Target, alkaline shock family protein YloU from Actinomycetes: MTSAATELAGVTARPEATELPGATTIDERVVRRIAARAATEVAGVEPDVRVRAEVVGTGATLHVRLPVRYPSPVARVTDACRAHLIARTEALTGLTVPRVDIEVSAMVPEPPERRVR

Starting antibody Fv, numbered sequentially along each chain: VH: DVQLQESGPSLVKPSQTLSLTCSVTGDSISSGIWSWIRKFPGNRLEYMGYVNIFGLTNYNPSLKSRISITRDTSKNQYYLDLNSVTTEDTATYYCANLVSGYWGQGTLVTVSA VL: DIVLTQSPATLSVTPGNSVSLSCRASQSVEYMLHWYQQKSHESPRLLIKYASMRASGIPSRFRGRGRGTRFRLSINSVETEDFGMYFCQQRYSEVQTFGGGTKLEIK

Predicted structure:
């Protein structure tokens, strides 16, 4: 008998597949990982995203250091990132995200296209 | 497109367990958060609970002693069990992904002797 | 629990006119307030998420605004298909709650 079945608040004949053992709340490290990955899904965001998360109850505050591809419009990228992080974090964890603070950490140029006449 | 469909009995006797299934197509339930919502006569909506991508649940405290939400990712289904029902549990039950805005059609469950 | 109070309970309008529906929270929900439409014999349809963002496929005549405790849903030039129930929902606190609804009906 696994601890996951006991944590479901009832007796059920339907065993669960892989679940986090013993967890009753979501670890801030998991939230950081989810948010960092979600940020990379946004057009104009470069891969080295750093996130700090503060979780209180069912809410999360995110602090994001966001590398942006030059010459992308920074305000448009950060607005899209904020919206995506809020929606994606809630979609996966159930946590609401009342605050996302974004700091642009770098403007990363695209590699030049090699075309010569 | 994501579709959700509730299934289960439409009539349950008092003191029994109400058991419902939500079948999801068009998305994996392991990649989202899945809720049960009910609507009482008189148009009052009540959040019951959810299960998240890790299989962790959150329950409305008013139901916590009676409710269980589980899932089976291999069948792409999640379930509601509500124990010890009374006539006050008569409602239309919806499964939903509230963040994406996909809802099932709802199923009316009447609790009557 | 955070109580959401919707007003008016019923709003009668002639198609073509504009309306504004109110949702007031008993304590701040920041912008974690969502709006749904429910027509007879249908499930709820998400209209506005996070106070002001239209859900996919929602016409631009639907607009949401607000933050904190006071929120409004505006419908410009109401169409006959818009009649039905409108609910607000907060997902700020651990216990999510819905408003009691506003019925939008033809005058």
């Amino acid at each position: 008998m696994t601890s996951a079945a006991t944590e479901l608040a009832g007796v059920t004949a339907r065993p669960e597949a892989t679940e986090l053992p013993g967890a009753t709340t979501i670890d801030e490290r998991v939230v950081r990982r989810i948010a960092a990955r979600a940020a990379t899904e946004v057009a104009g965001v470069e891969p080295d995203v750093r996130v700090r998360a503060e979780v209180v109850g069912t809410g999360a505050t995110l602090h994001v250091r966001l590398p942006v591809r030059y010459p992308s419009p920074v305000a448009r990228v950060t607005d899209a990132c904020r919206a995506h992080l809020i929606a994606r974090t809630e979609a996966l964890t159930g946590l609401t995200v009342p605050r996302v603070d974004i700091e642009v950490s770098a403007m990363v140029p695209e590699p030049p296209e090699r075309r010569v006449r | 497109d994501v579709q959700l469909q509730e299934s289960g009995p439409s009539l349950v006797k008092p003191s029994q367990t109400l058991s419902l299934t939500c079948s999801v197509t068009g998305d994996s339930i392991s990649s989202g958060i899945w809720s049960w919502i009910r609507k009482f006569p008189g148009n009052r909506l009540e959040y019951m609970g959810y299960v998240n991508i890790f299989g962790l649940t959150n329950y409305n405290p008013s139901l916590k002693s009676r409710i269980s939400i589980t899932r089976d990712t291999s069948k792409n289904q999640y379930y509601l069990d509500l124990n010890s029902v009374t006539t006050e549990d008569t409602a239309t039950y919806y499964c939903a992904n509230l963040v994406s805005g996909y809802w099932g059609q709802g199923t009316l469950v009447t609790v009557s002797a | 629990d955070i109580v959401l109070t919707q007003s008016p309970a019923t709003l009668s309008v002639t198609p073509g006119n504009s309306v504004s529906l109110s949702c007031r929270a008993s304590q701040s929900v920041e912008y974690m307030l969502h709006w749904y439409q429910q027509k007879s014999h249908e499930s709820p349809r998400l209209l506005i998420k996070y106070a002001s963002m239209r859900a996919s496929g929602i016409p631009s005549r639907f607009r949401g605004r607000g933050r904190g405790t006071r929120f409004r849903l505006s419908i410009n030039s109401v169409e006959t298909e818009d009649f039905g129930m409108y609910f607000c929902q907060q997902r700020y606190s651990e216990v999510q709650t819905f408003g009691g609804g506003t019925k939008l009906e033809i005058k």

Every structure here, and every gain, loss or tie, is computed rather than measured.

## Step 1

Problem: Heavy Ile33 in CDR-H1 touches target Ala91 and Gly94, with a backbone hydrogen bond to Ala91. How does p.Ile33Leu affect binding?

Solution: It boosts predicted binding and becomes the incumbent. The pose shifts, Leu33 keeps only the Gly94 contact, and heavy Lys64 reaches target Pro21. The gain may come from this repositioning.

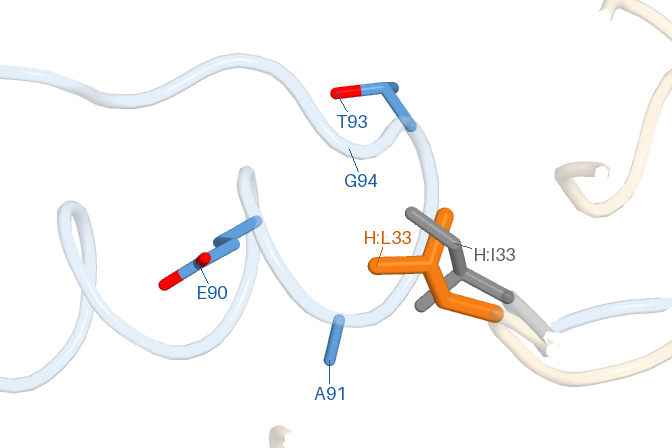
Heavy p.Ile33Leu near target Ala91 and Gly94, old binder overlaid on the new pose, with the old side chain gray, the new orange and target residues blue. Here and below, any dashes link polar atoms that lie close in one sampled model; only those that persist from model to model count as bonds in the text.

## Step 2

Problem: Light Arg91 in CDR-L3 forms a salt bridge with target Glu90. Is p.Arg91Lys deleterious?

Solution: Yes, severely so in the prediction, and no reliable pose emerges. Positive charge alone seems insufficient without arginine's reach and hydrogen-bonding geometry.

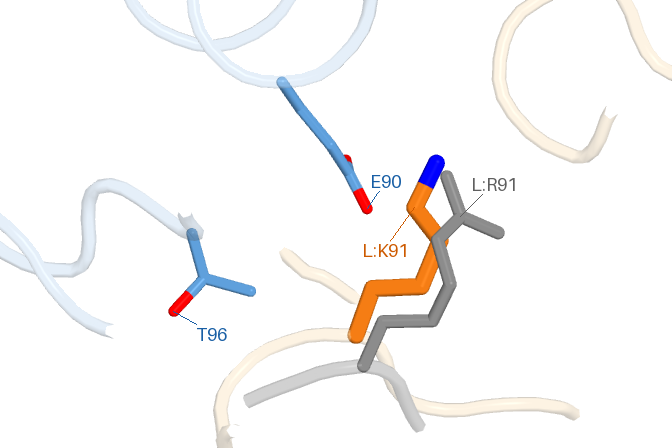
Light p.Arg91Lys, overlaid on the earlier pose, near target Glu90 and Thr96.

## Step 3

Problem: Heavy Leu56 in CDR-H2 grazes target Thr25 and Ile26. Is p.Leu56Arg an upgrade or a downgrade?

Solution: Neither; it is a predicted sideways move and is not kept. In a shifted pose, Arg56 rests against Thr25 but nears target Arg14, so repulsion may offset the packing.

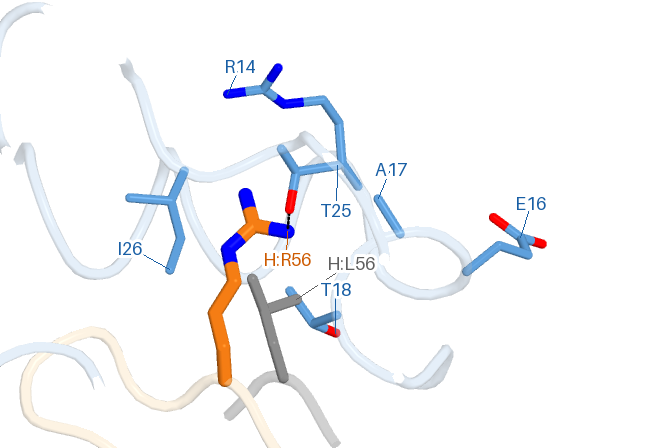
Heavy p.Leu56Arg near target Arg14, Thr25 and Ile26.

## Step 4

Problem: Light Glu94 in CDR-L3 lies against target Thr58. True or false: p.Glu94Leu costs some binding.

Solution: False; predicted binding is retained, and the incumbent stays. Leu94 still touches Thr58 and adds a backbone hydrogen bond to it, without evident benefit.

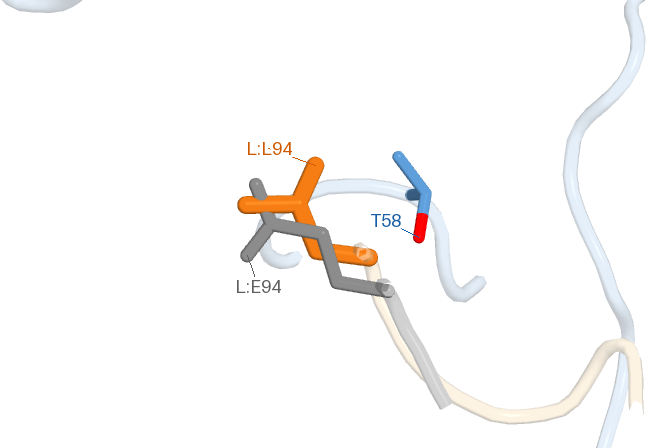
Light p.Glu94Leu beside target Thr58.

## Step 5

Problem: Light Tyr50 in CDR-L2 covers target helix residues Ile86 and Ala87 and hydrogen-bonds to Glu90. Can p.Tyr50His out-bind the incumbent?

Solution: No, it is predicted to fall short. His50 keeps the packing but misses Glu90, probably because it is shorter. The pose shifts, separating heavy Lys64 from target Pro21.

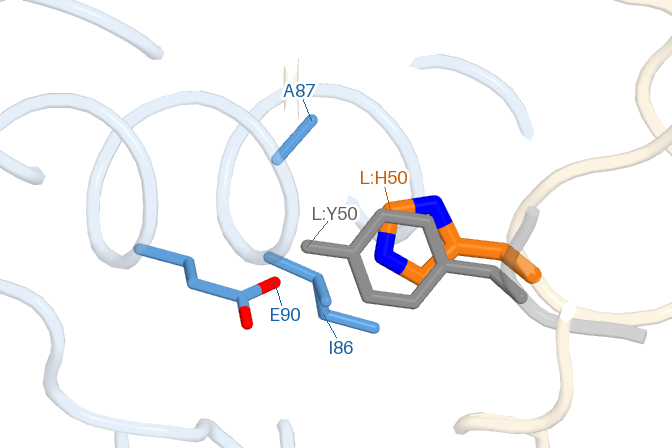
Light p.Tyr50His near target Ile86, Ala87 and Glu90.

## Step 6

Problem: Light Arg91 pairs with target Glu90. Does p.Arg91Asn weaken or strengthen the grip?

Solution: It greatly weakens the predicted grip, leaving the binder's placement uncertain. Short, neutral asparagine presumably cannot make up for the salt bridge.

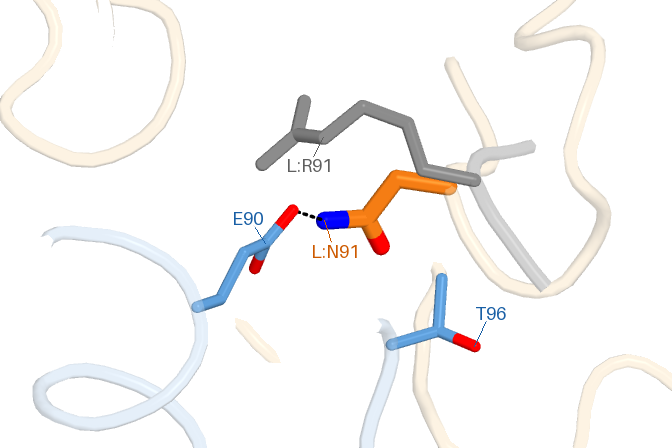
Light p.Arg91Asn near target Glu90 and Thr96.

## Step 7

Problem: Heavy Phe54 in CDR-H2 leans on target helix residue Val30. What does p.Phe54Tyr do to binding?

Solution: It sharply erodes predicted binding, and the complex cannot be modelled reliably. The added hydroxyl may be too bulky or polar for this hydrophobic spot.

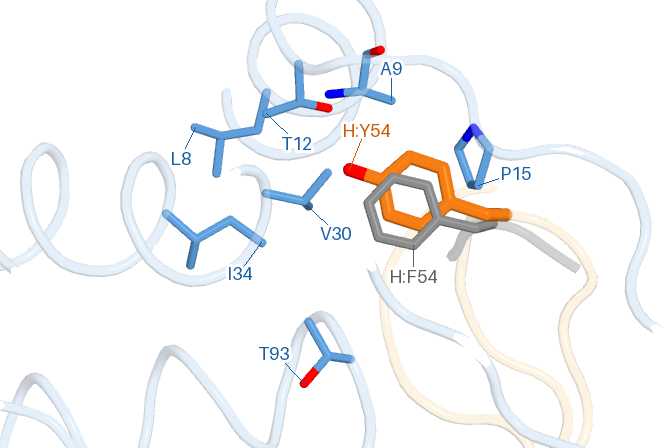
Heavy p.Phe54Tyr, overlaid on the earlier pose, near target Thr12, Val30 and Ile34.

## Step 8

Problem: Heavy Gly32 brushes target Ala91, and light Arg91 bridges to target Glu90. Is heavy p.Gly32Tyr with light p.Arg91Tyr deleterious?

Solution: Yes, the predicted loss is large, with no dependable pose. Given the other Arg91 variants, losing the salt bridge could suffice; the Gly32 change's share is unknown.

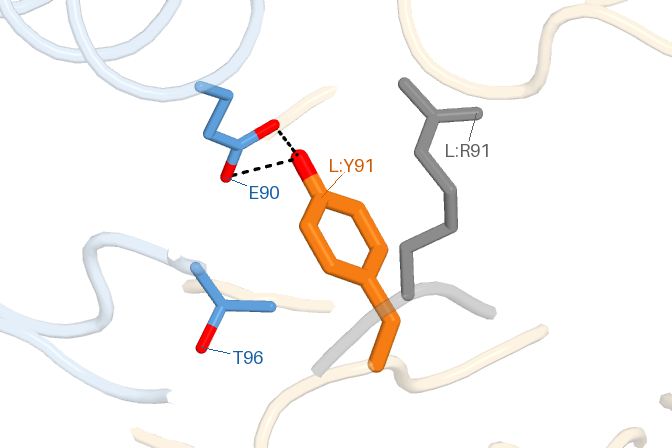
Light p.Arg91Tyr near target Glu90 and Thr96.

## Step 9

Problem: Heavy Ser31 touches target Met1, while heavy Ile53 holds target Leu92 through packing and a backbone hydrogen bond. Is p.Ser31Lys with p.Ile53Gln an upgrade or a downgrade?

Solution: A steep predicted downgrade, with the pose unresolved. Polar glutamine may suit Leu92 poorly, but neither change is tested alone.

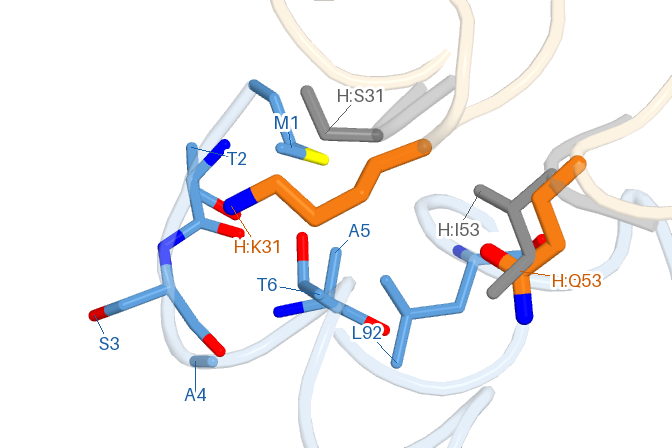
Heavy p.Ser31Lys and p.Ile53Gln, overlaid on the earlier pose, near target Met1 and Leu92.

## Step 10

Problem: Heavy Asn52 in CDR-H2 touches target Thr93 and hydrogen-bonds to its backbone. True or false: p.Asn52Ser costs some binding.

Solution: True, much predicted binding is lost, and no trustworthy pose remains. Serine is probably too short to reproduce the hydrogen bond.

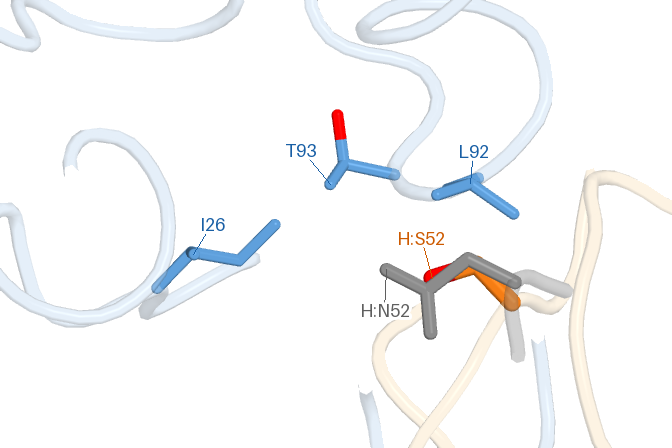
Heavy p.Asn52Ser, overlaid on the earlier pose, near target Leu92 and Thr93.

## Step 11

Problem: Heavy Ile53 holds target Leu92, and heavy Thr57 makes a backbone hydrogen bond to target Thr24. Can p.Ile53Tyr with p.Thr57Asp out-bind the incumbent?

Solution: No, it falls far short in the prediction and cannot be placed with confidence. The bulky ring, the new charge or both could be responsible.

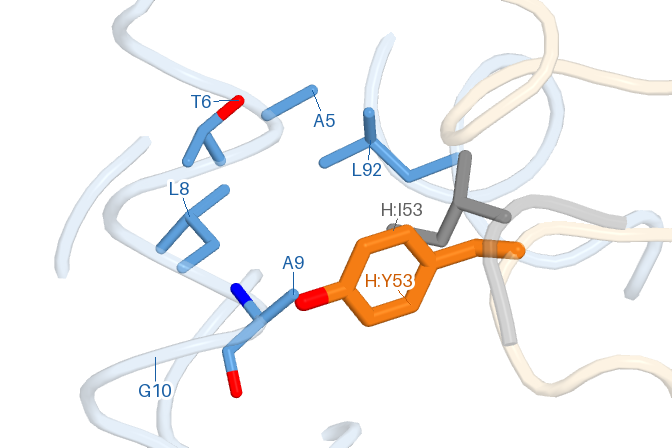
Heavy p.Ile53Tyr, overlaid on the earlier pose, near target Ala5, Leu8 and Leu92.

## Step 12

Problem: Light Ser52 in CDR-L2 has no consistent target contact. Does p.Ser52Thr weaken or strengthen the grip?

Solution: It strengthens the predicted grip and joins the incumbent. Thr52 also lacks a steady partner, the pose shifts, and heavy Lys64 leaves target Pro21. The contacts do not explain the gain.

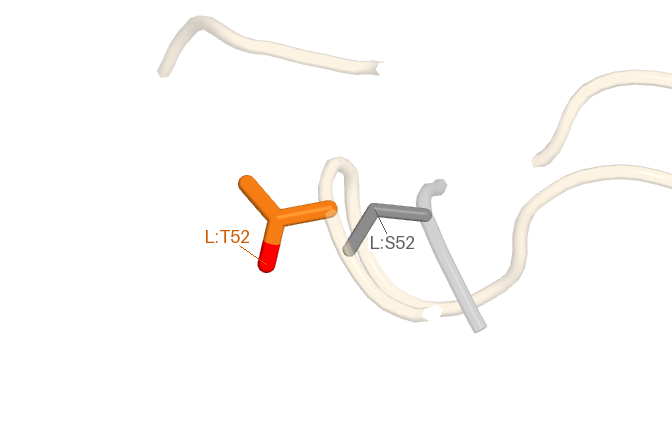
Light p.Ser52Thr, with no target residue close enough to draw.

## Step 13

Problem: Light Tyr31 in CDR-L1 rests on target Ile86 and Pro98 and hydrogen-bonds to the backbone of Val97 and Pro98. How does p.Tyr31Asp alter binding?

Solution: It erodes predicted binding. Asp31 finds no lasting contact, and the shifted pose loses the backbone bond between heavy Leu33 and target Ala91, which the incumbent has regained. That wider disturbance may contribute.

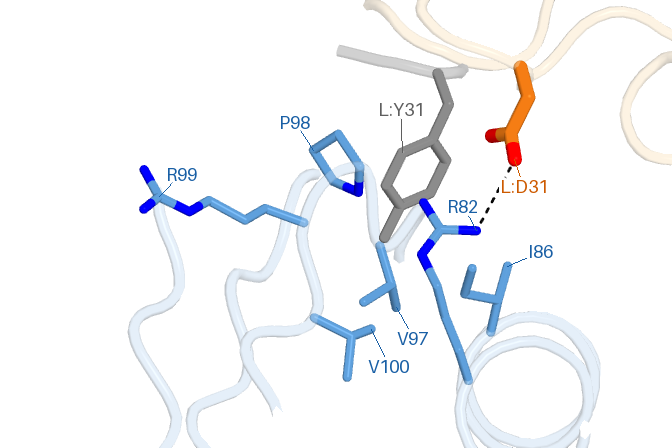
Light p.Tyr31Asp near target Ile86, Val97 and Pro98.

## Step 14

Problem: Light Glu94 touches target loop residue Thr58. Is p.Glu94Gln deleterious?

Solution: No; it is predicted to be advantageous and is kept. The pose shifts, and Gln94 adds a backbone hydrogen bond to its Thr58 contact. Leucine makes the same contacts without a gain, so perhaps a neutral but polar side chain suits this site.

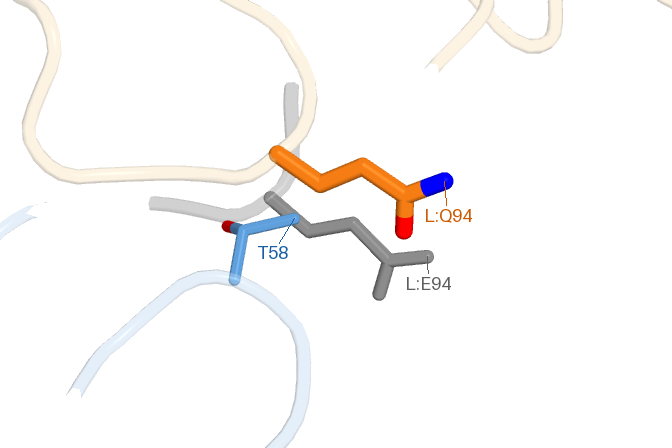
Light p.Glu94Gln beside target Thr58.

## Step 15

Problem: Heavy Tyr50 sits against target Gly94, and light Tyr31 engages target Ile86, Val97 and Pro98. Is heavy p.Tyr50Trp with light p.Tyr31Arg an upgrade or a downgrade?

Solution: A predicted upgrade, and both are kept. In a shifted pose, Trp50 still meets Gly94, while Arg31 gives up tyrosine's contacts and approaches the like-charged target Arg82. The broader ring may cover glycine better, but the contacts do not explain the gain, and neither change is isolated.

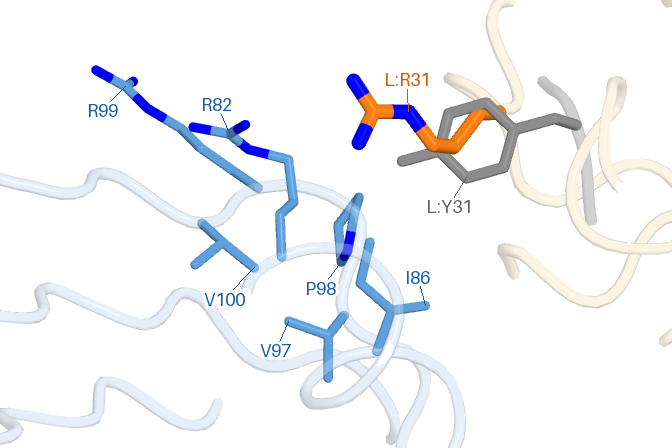
Light p.Tyr31Arg near target Arg82, Ile86 and Pro98.

## Step 16

Problem: Light Tyr50 contacts target Ile86, Ala87 and Glu90. True or false: p.Tyr50Ile costs some binding.

Solution: True, predicted binding drops sharply. The pose shifts, Ile50 meets target Ala83 and Ile86, and heavy Ile53 loses its backbone bond to target Leu92. As with histidine, the missing Glu90 hydrogen bond probably hurts; losing the ring may compound it.

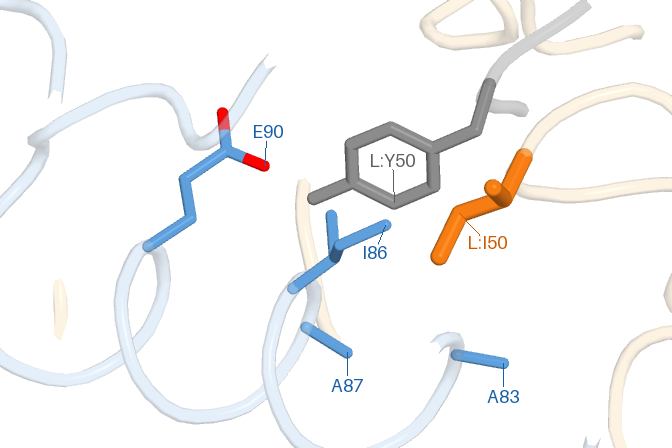
Light p.Tyr50Ile near target Ala83, Ile86 and Glu90.

## Step 17

Problem: Heavy Asn52 hydrogen-bonds to the backbone of target Thr93. Can p.Asn52Ile out-bind the incumbent?

Solution: No, it is computed to fall far short. Ile52 touches Thr93 without the bond, and the shifted pose pulls heavy Ile53 off target Leu92 and heavy Phe54 off target Val30. Asparagine's amide seems to anchor this loop.

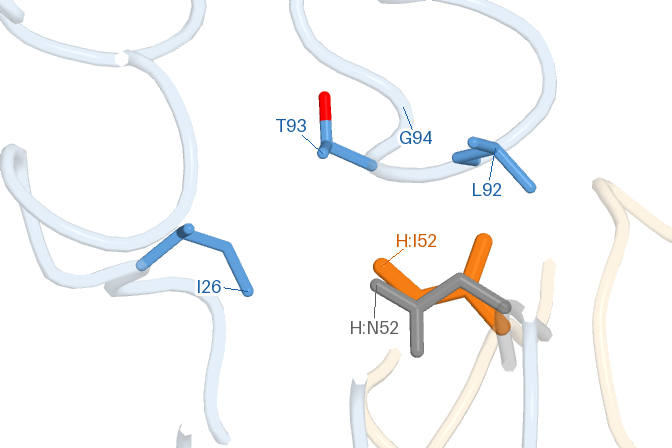
Heavy p.Asn52Ile near target Leu92, Thr93 and Gly94.

## Step 18

Problem: Light Glu30 in CDR-L1 touches target Pro98. Does p.Glu30Leu weaken or strengthen the grip?

Solution: Neither; the predicted grip is essentially unchanged, and the incumbent stays. Leu30 keeps the contact, while a shift takes light Met32 and Tyr92 off Pro98 and light Met53 off target Ala83. These contacts may be dispensable.

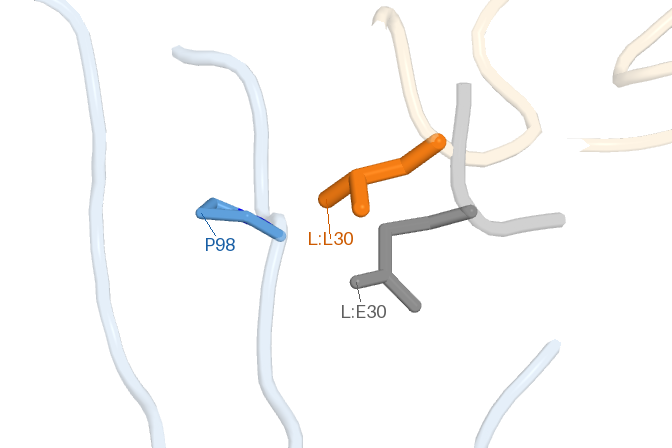
Light p.Glu30Leu beside target Pro98.

## What the predictions favor

The best design carries heavy p.Ile33Leu and p.Tyr50Trp with light p.Tyr31Arg, p.Ser52Thr and p.Glu94Gln, and is predicted to bind far better than the start.

Final design: VH: DVQLQESGPSLVKPSQTLSLTCSVTGDSISSGLWSWIRKFPGNRLEYMGWVNIFGLTNYNPSLKSRISITRDTSKNQYYLDLNSVTTEDTATYYCANLVSGYWGQGTLVTVSA VL: DIVLTQSPATLSVTPGNSVSLSCRASQSVERMLHWYQQKSHESPRLLIKYATMRASGIPSRFRGRGRGTRFRLSINSVETEDFGMYFCQQRYSQVQTFGGGTKLEIK

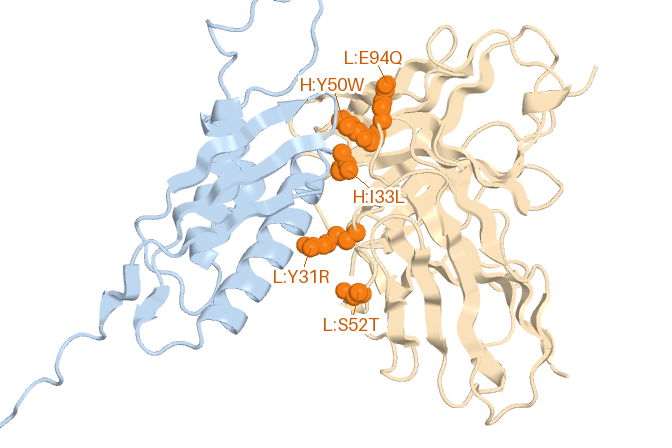
The final complex, target pale blue and binder pale orange, with changed side chains as orange spheres.

The predictions favor holding target Glu90 with arginine at light 91 and a hydrogen-bonding tyrosine at light 50. In CDR-H2, they favor heavy Asn52 for the backbone of target Thr93, hydrophobic heavy Phe54 against target Val30 and, less certainly, heavy Ile53 against target Leu92.

Around this core, they prefer leucine at heavy 33, threonine at light 52 and neutral, polar glutamine at light 94. Heavy Trp50 and light Arg31 are supported only as a pair, while heavy 56 and light 30 tolerate the changes tried.

They advise against aspartate at light 31 and against replacing core residues, even with close relatives such as lysine for light Arg91 or tyrosine for heavy Phe54.